The target is a bacterial nitroreductase domain-containing protein.

Target sequence: MTTPDIPRSEIANALEFRHACKAFDASRKIPDPDVELIVDAIRLAPSSYGFEPWNVIIAQSEDLRNAVKAFAGNNAARFDASHFLIFTAKTGLQITRKGGHIDHILRDVRGLDDDEADDFKAFWTKWAERDFKLITADVVHQWAARQAYIALGGAMLAAAERGIDSCPIEGFSIDGVREILTERGLIDPTDSSPVVMLALGYRAGGQPAHSRRDLEEIVRWA

Starting binder sequence: SSEELDKKLQEEINDYLDDIVEKVNRNYDDERDKELVRELAEALKKGDTERAEELLEELKKRNQELYEIGISVVRTVADLRRIYAKMR

Co-folded model of the target and the binder:
Amino acid sequence: MTTPDIPRSEIANALEFRHACKAFDASRKIPDPDVELIVDAIRLAPSSYGFEPWNVIIAQSEDLRNAVKAFAGNNAARFDASHFLIFTAKTGLQITRKGGHIDHILRDVRGLDDDEADDFKAFWTKWAERDFKLITADVVHQWAARQAYIALGGAMLAAAERGIDSCPIEGFSIDGVREILTERGLIDPTDSSPVVMLALGYRAGGQPAHSRRDLEEIVRWA
Amino acid sequence: SSEELDKKLQEEINDYLDDIVEKVNRNYDDERDKELVRELAEALKKGDTERAEELLEELKKRNQELYEIGISVVRTVADLRRIYAKMR
């Protein structure tokens, strides 16, 4: 097995390229192979215990985009992007229930038998409840949302590696978007809820310089 | 139907509250605290808001962590009712 030799400059360039793109060139569309790469970055993202407690809706129809745009306030301009992703996270009710998401991952995706799945779930439950206080549905849902943000970060970096701009979007009515997705049969609101959106495309204008805190403010060597 | 949604809502509330009672039983040792959580769950199943508030106030005096769990549970039940109301 050969370890890839990925140059540092490639990664550094992608990090410098990536910014929160506020306005997109509506005439430019991302090629299908690059969309597939970005989706693969999401699929291959790590998650706590590998539970992948999230999904993504790629909102390409004009009707769906306009409906969601109505709940996005000052973010409306981002909706001209080539592709628009809506990240959902599993509800806390769905994650731990018998036959719910964890059972699906363990039994159907990993192929564990009943004893193996029960043992893994008991192990996770012990640490989740005692150490991380994942007791209530809203806390478990927020834990799932944090996993979705890992996938979001991977998607943005993968896009930047291909010269594709992105904008993560939190400025929307969660209730409003949930209602739209529910009405259109794209989610069951007792199963999933939207947590963040991602516009993908090509910038219409220039990129402002990055502004960040100095490393010594954010990093402590111990 | 509206009747089917009401039944499904009540089942979701009951299942969640039963799950919470089990988690508290597993992770907390004080018998009075566990009894208060069980009573809170029963009050919420019945929609007895006044009783739920009384139980939360008692939990607040006894165990801040369980009080915070109770507040979260009340919020989740309220959210479920709101979600199902919009489905009608």

All structures and binding effects here are predictions, obtained by evaluating computer-generated interfaces rather than by measurement.

What happens when the starting binder takes the swaps N27->I and V73->Q? In its first helix, N27 hydrogen-bonds to the target's E129, while V73, in the fourth helix, only grazes the target's T136. The modelled interaction gets weaker, so the starting design remains the parent sequence, the best so far, on which the next candidate is built. I27 rests against the target's E129 and I135 but cannot supply the hydrogen bond, and Q73 finds no lasting partner. Either swap could be responsible.

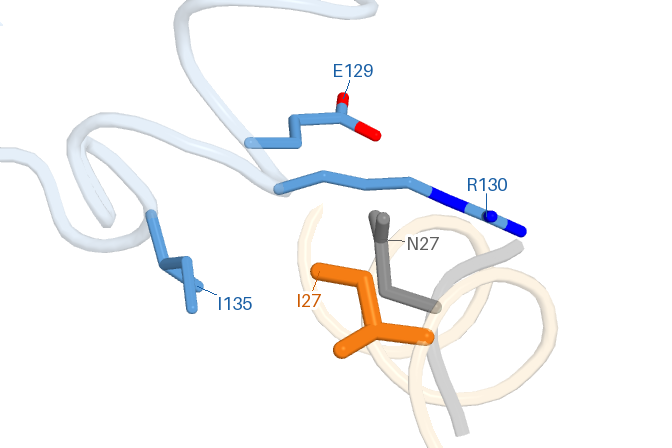
The N27->I swap near the target's E129, R130 and I135, with the old side chain gray, the new one orange and target residues blue. Only one of the repeated predictions is pictured each time, with dashes for its possible hydrogen bonds; the description keeps to bonds found in a majority of the models.

How does the binder fare with E53->K in the third helix and R81->K in the fourth, where neither original residue keeps in contact with the target? Predicted affinity increases, and this candidate becomes the parent sequence. Neither lysine engages the target, so direct contacts do not explain the gain. A change in overall charge or in the binder's own fold might contribute, but the two swaps cannot be told apart.

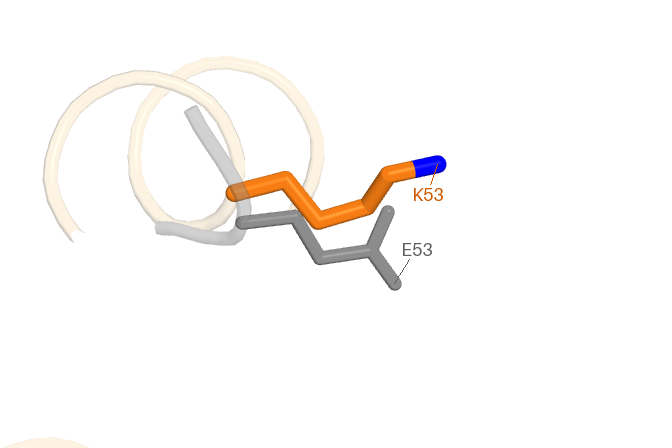
The E53->K swap, with no target residue near enough to be drawn.

What comes of pairing S72->D with K86->L in the fourth helix? S72 lies against the target's T136 and hydrogen-bonds to both it and D138, while K86 forms a salt bridge with the target's E179. The modelled interaction is essentially unchanged, and the parent sequence stays. D72 keeps the contacts with T136 but brings a negative charge close to D138, and L86 leans on E179 without any charge pairing. Both changes look unfavorable, so the lost polar contacts may be dispensable or offset by the new packing.

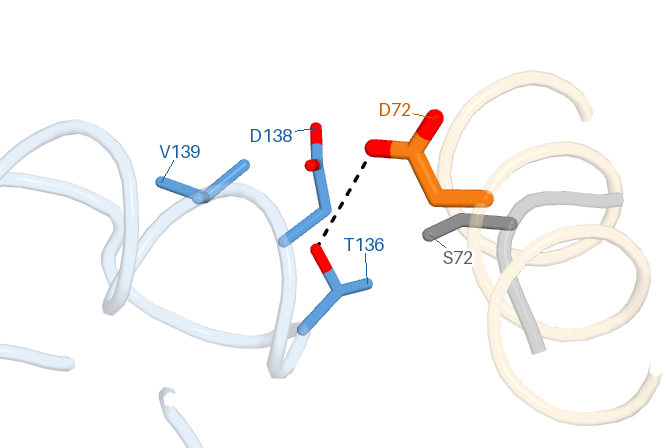
The S72->D swap beside the target's T136, D138 and V139.

What does R26->Y do to the first helix, where R26 makes a salt bridge with the target's E129? It is predicted to destabilize the complex greatly and is dropped. Y26 merely brushes the target's R130, and the bridge is gone. A neutral aromatic ring cannot match arginine's attraction to a carboxylate, and since this swap comes alone, it suggests that the charge pair is an important anchor.

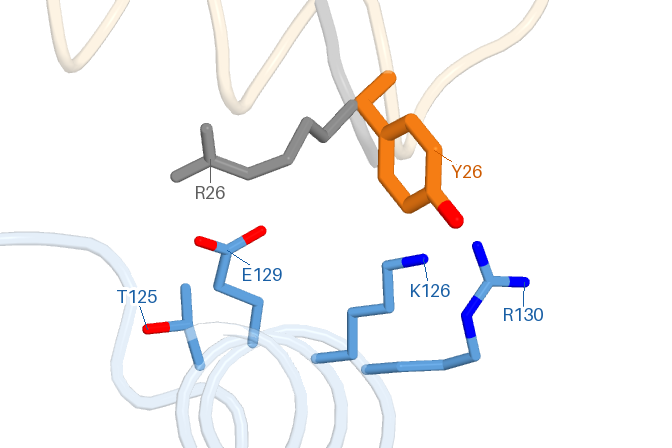
The R26->Y swap with the target's T125, K126, E129 and R130.

How do Y16->E and L80->I affect the contacts around the target's L93? Both binder residues sit against it, and Y16 also contacts the target's A137 and hydrogen-bonds to its backbone. Predicted affinity decreases, so neither swap is kept. I80 still reaches L93, whereas E16 holds on to A137, hydrogen bond included, but loses L93. Elsewhere, the binder's I20 and I69 lose packing against the target's I135 and T136, respectively, and the target's D138 gains a backbone hydrogen bond from binder T76 but also a like-charged neighbor in binder D79. Trading a broad ring for a charge beside a hydrophobic patch is a plausible cause, though L80->I may share the blame.

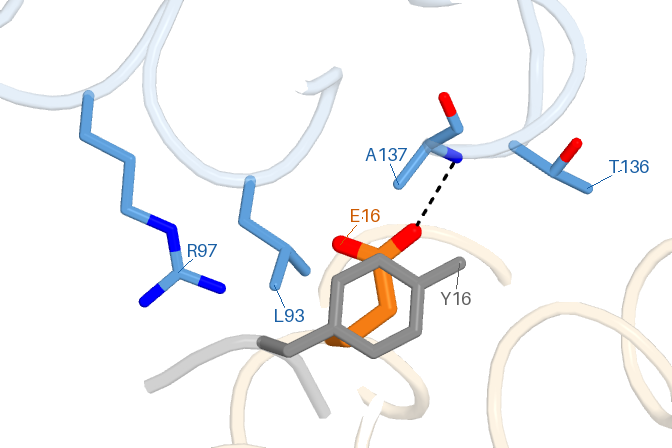
The Y16->E swap among the target's L93, R97, T136 and A137.

What about N27->S with V73->A, which shortens both the binder's hydrogen-bond partner for target E129 and the valine at the edge of target T136? The modelled interaction gets much weaker, and the parent sequence stands. The prediction settles on no reliable binding arrangement, so no new contacts can be described. Serine may be too short to reach E129, or alanine may leave the fourth helix poorly supported, but both ideas are speculative.

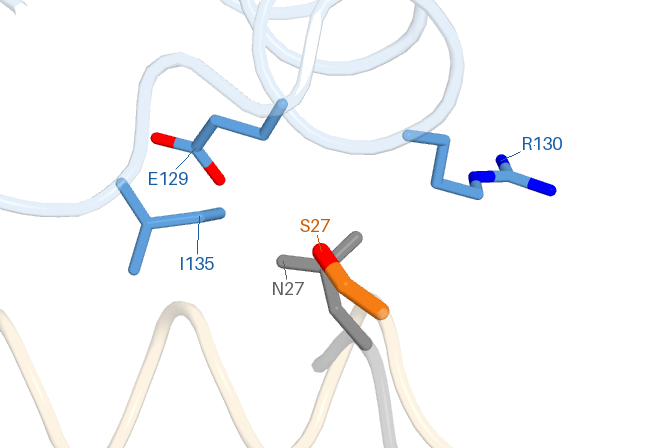
The N27->S swap near the target's E129, R130 and I135.

What is the effect of K23->A together with E65->L? The binder's K23 lies along the target's E129 and I135 and hydrogen-bonds to the I135 backbone, while binder E65 has only glancing contact with the target's K133. Predicted affinity holds about level, and the swaps are not adopted. A23 scarcely reaches its old neighbors, L65 has no persistent contact, and a salt bridge between binder R82 and target D175 disappears. The contacts do not explain why these losses cost so little, although K23 may matter less than it appears to.

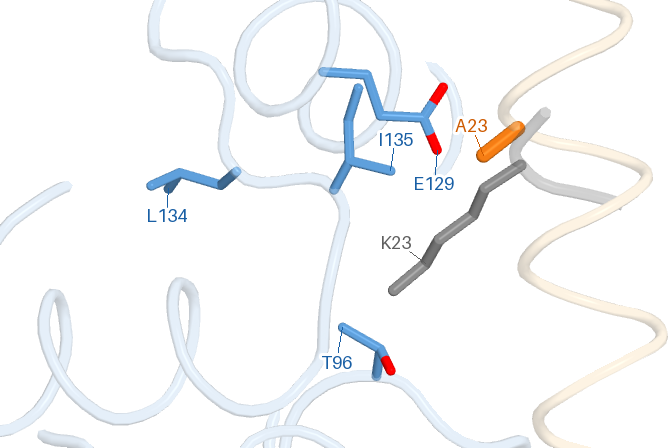
The K23->A swap with the target's T96, E129, L134 and I135.

What follows from E12->P and I69->V? The binder's E12 forms a salt bridge with the target's R97, and binder I69 nestles against the target's I135 and T136. The pair is predicted to destabilize the complex and is discarded. P12 touches the target's T190 instead, and the shorter V69 retains only T136. The binder's D15 takes over the bridge to R97 and its L80 reaches T190, but binder I20, Y84 and M87 lose their packing on target I135, T190 and P189, respectively. Proline may distort the first helix, and valine covers less hydrophobic surface, so either could underlie the decline.

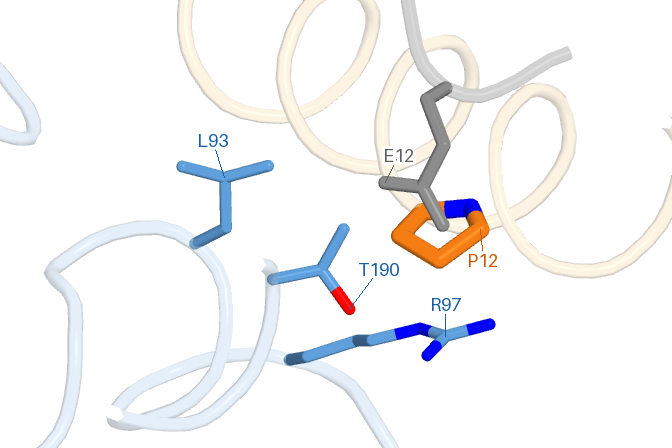
The E12->P swap near the target's L93, R97 and T190.

How does a candidate with D19->G and R75->K compare? The binder's D19 just skims the target's T96, and binder R75 makes a salt bridge with the target's D138. The modelled interaction gets weaker, leaving the parent sequence in place. Neither new residue holds a contact with the target. Lysine keeps the charge but lacks arginine's reach, and glycine tends to loosen a helix, so both are possible contributors.

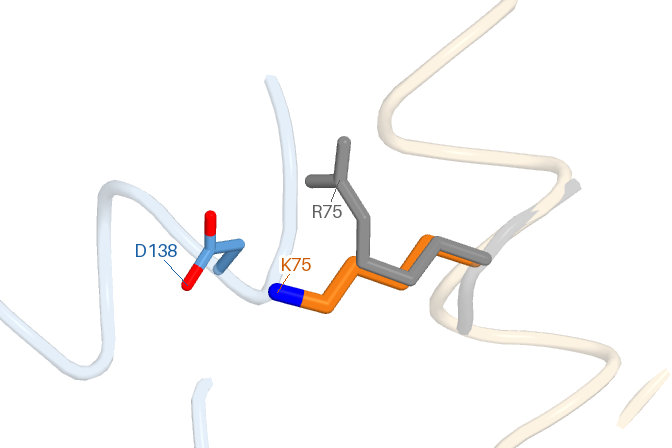
The R75->K swap beside the target's D138.

What if E12->R reverses the charge of the binder residue that pairs with the target's R97? Predicted affinity shows no real change, and the parent sequence keeps its glutamate. R12 forms a salt bridge with the target's D188 and a hydrogen bond with its T190, and the binder's K8 also pairs with D188. With both basic and acidic target residues in reach, this position can apparently exchange one partner for another.

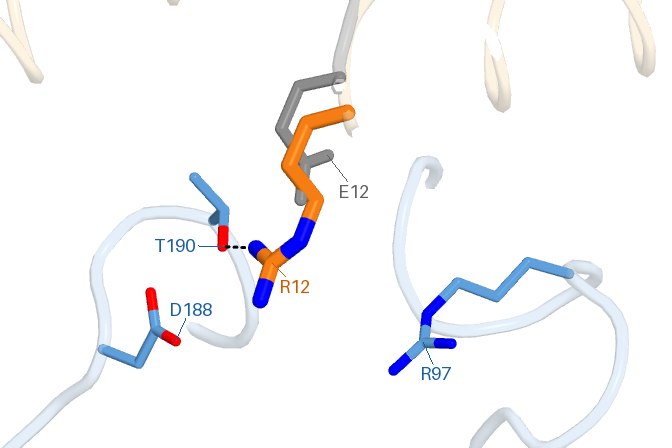
The E12->R swap with the target's R97, D188 and T190.

What does N27->E do on its own to the binder's hydrogen bond with the target's E129? The modelled interaction weakens, and the swap is left behind. E27 puts one carboxylate close to another, and farther away the binder's R82 loses both its bridge to target D175 and its proximity to like-charged target R178. Repulsion in place of a hydrogen bond is the likely cost. Every replacement tried for N27 belongs to a weaker candidate, which is consistent with its amide suiting E129.

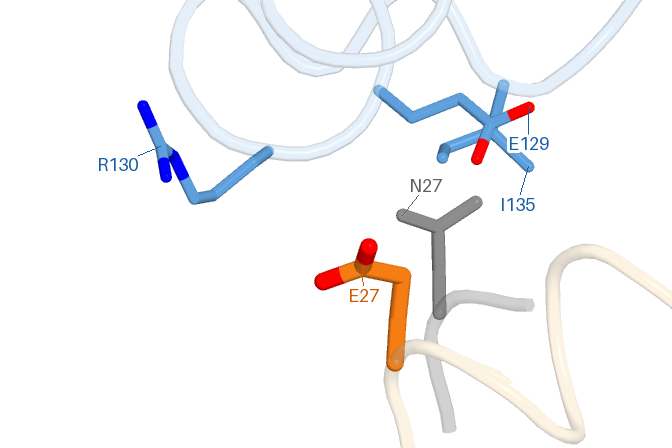
The N27->E swap near the target's E129, R130 and I135.

How does the binder respond to V73->L alone, given that V73 makes only marginal contact with the target's T136? Predicted affinity decreases, so valine stays. L73 has no stable contact with the target, and so slight a loss hardly explains the result. Valine's size and shape may help seat the fourth helix. That would fit the candidates carrying glutamine or alanine here, and it cautions against blaming their results wholly on position 27.

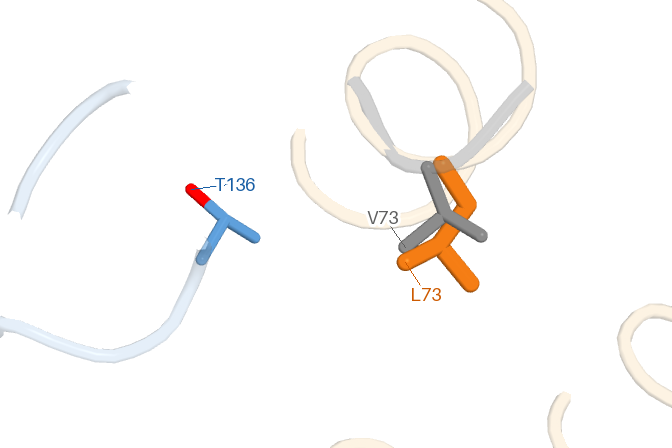
The V73->L swap next to the target's T136.

What changes with K86->R, at the binder's salt bridge to the target's E179? The predicted stability of the complex is much the same, and the parent sequence is retained. R86 preserves the bridge and adds packing against E179. As the earlier candidate with leucine here also changes little, this contact is probably peripheral.

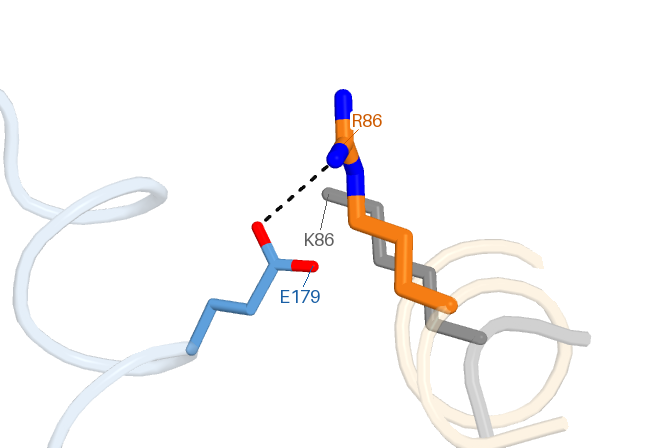
The K86->R swap beside the target's E179.

What is the result of Y84->F, which removes the hydroxyl from a binder ring that rests on the target's T190? The swap is predicted to stabilize the complex, and it joins E53->K and R81->K in the new parent sequence. F84 still sits on T190. In the first helix, binder K8 gains a salt bridge with target D188, binder D15 gains one with target R97, and binder E12 now meets T190. Losing the hydroxyl may spare a polar group from partial burial and let the neighboring helix settle more favorably.

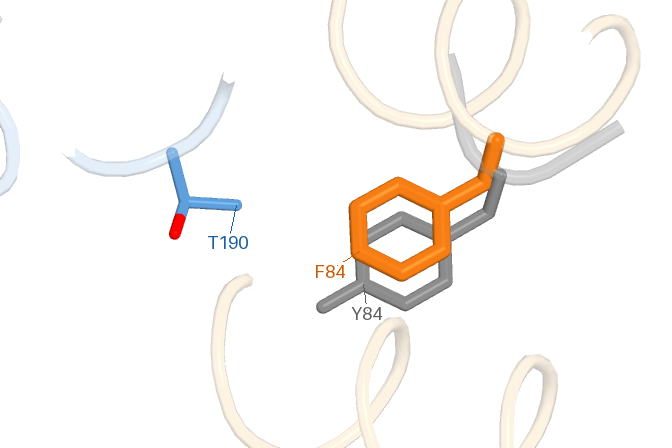
The Y84->F swap against the target's T190.

Where do D15->Q and K23->R leave the design? The binder's D15 now pairs with the target's R97, while binder K23 lies against target E129 and I135 and hydrogen-bonds to target T96 and the I135 backbone. The modelled interaction is about as strong as before, so the parent sequence carries on. R23 reproduces the lysine's contacts, and Q15 leans on R97 without a salt bridge. The binder's D19 picks up that bridge, which may make up for the loss.

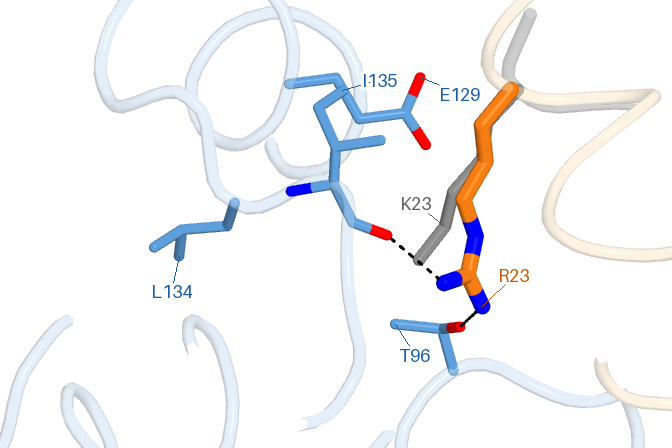
The K23->R swap among the target's T96, E129, L134 and I135.

What happens when D15->E lengthens the binder's acidic side chain that bridges to the target's R97? Predicted affinity stays roughly where it is, and aspartate is kept. E15 maintains the bridge and also packs against R97. The flexible arginine can presumably accommodate either length.

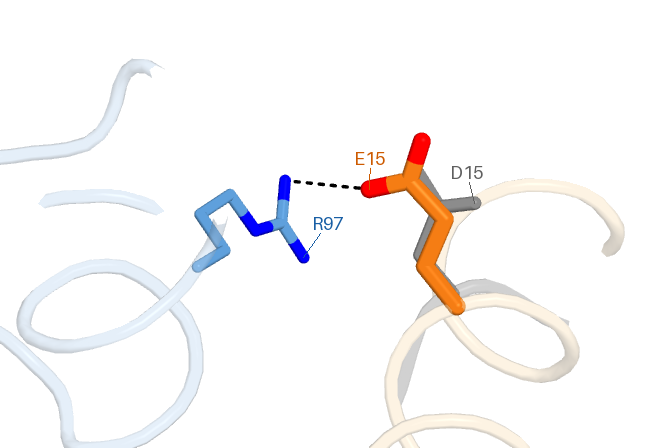
The D15->E swap next to the target's R97.

What does R75->K do by itself, in a parent sequence whose R75 only lightly touches the target's D138? The modelled interaction is about the same, and the swap is not carried forward. K75 makes no sustained contact, but there is probably little to lose. This hints that glycine contributes to the decline with D19->G and R75->K, although the parent sequence there is different and still has the D138 salt bridge.

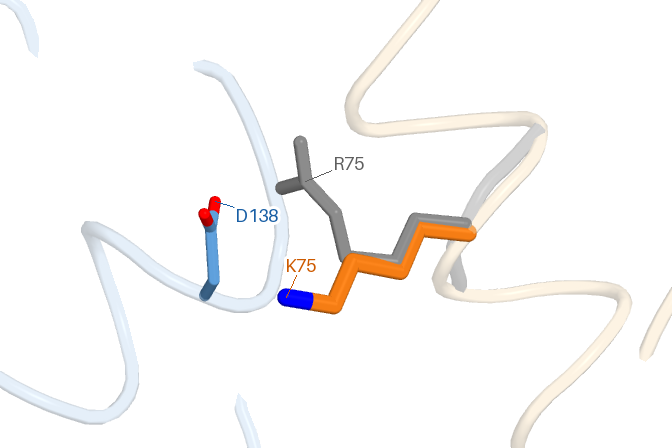
The R75->K swap near the target's D138.

The best design overall carries E53->K, R81->K and Y84->F. Its predicted affinity is far higher than that of the starting binder, and its interface is modelled with confidence.

Final binder sequence: SSEELDKKLQEEINDYLDDIVEKVNRNYDDERDKELVRELAEALKKGDTERAKELLEELKKRNQELYEIGISVVRTVADLKRIFAKMR

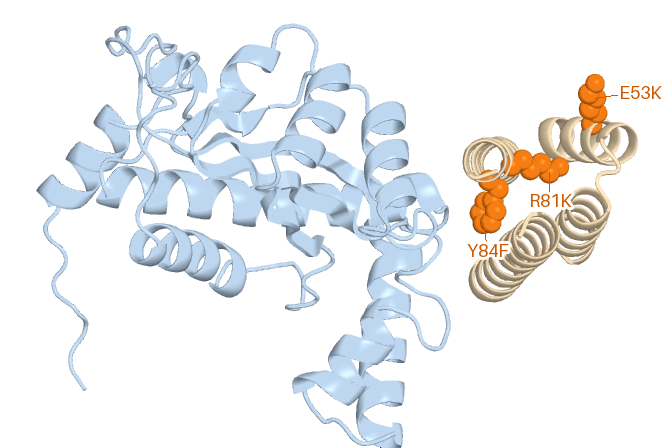
The whole final complex, with the target pale blue, the binder pale orange and the side chains that differ from the start shown as orange spheres.

What does this target want from a binder? The predictions favor an interface carried by the first and fourth helices. The clearest preference is at the target's E129, which suits a positively charged R26 and the neutral, hydrogen-bonding N27. Bulky binder side chains cover the target's hydrophobic surface, with Y16 and L80 at L93 and I20 and I69 around I135 and T136, though the evidence for their importance is less direct. Near the target's P189 and T190, the favored design has nonpolar I83, F84 and M87, with phenylalanine preferred to tyrosine. Valine is also worth keeping at binder position 73, despite its minimal contact.

Charged contacts with the target's R97, D188 and E179 appear more adaptable, and binder positions 12, 15, 23 and 86 each tolerate some substitution. The predictions argue against tyrosine at binder position 26, an acid at 27 and leucine at 73. More tentatively, because these swaps come in pairs, they also discourage replacing the ring at 16 with a charge and putting proline or glycine into the first helix.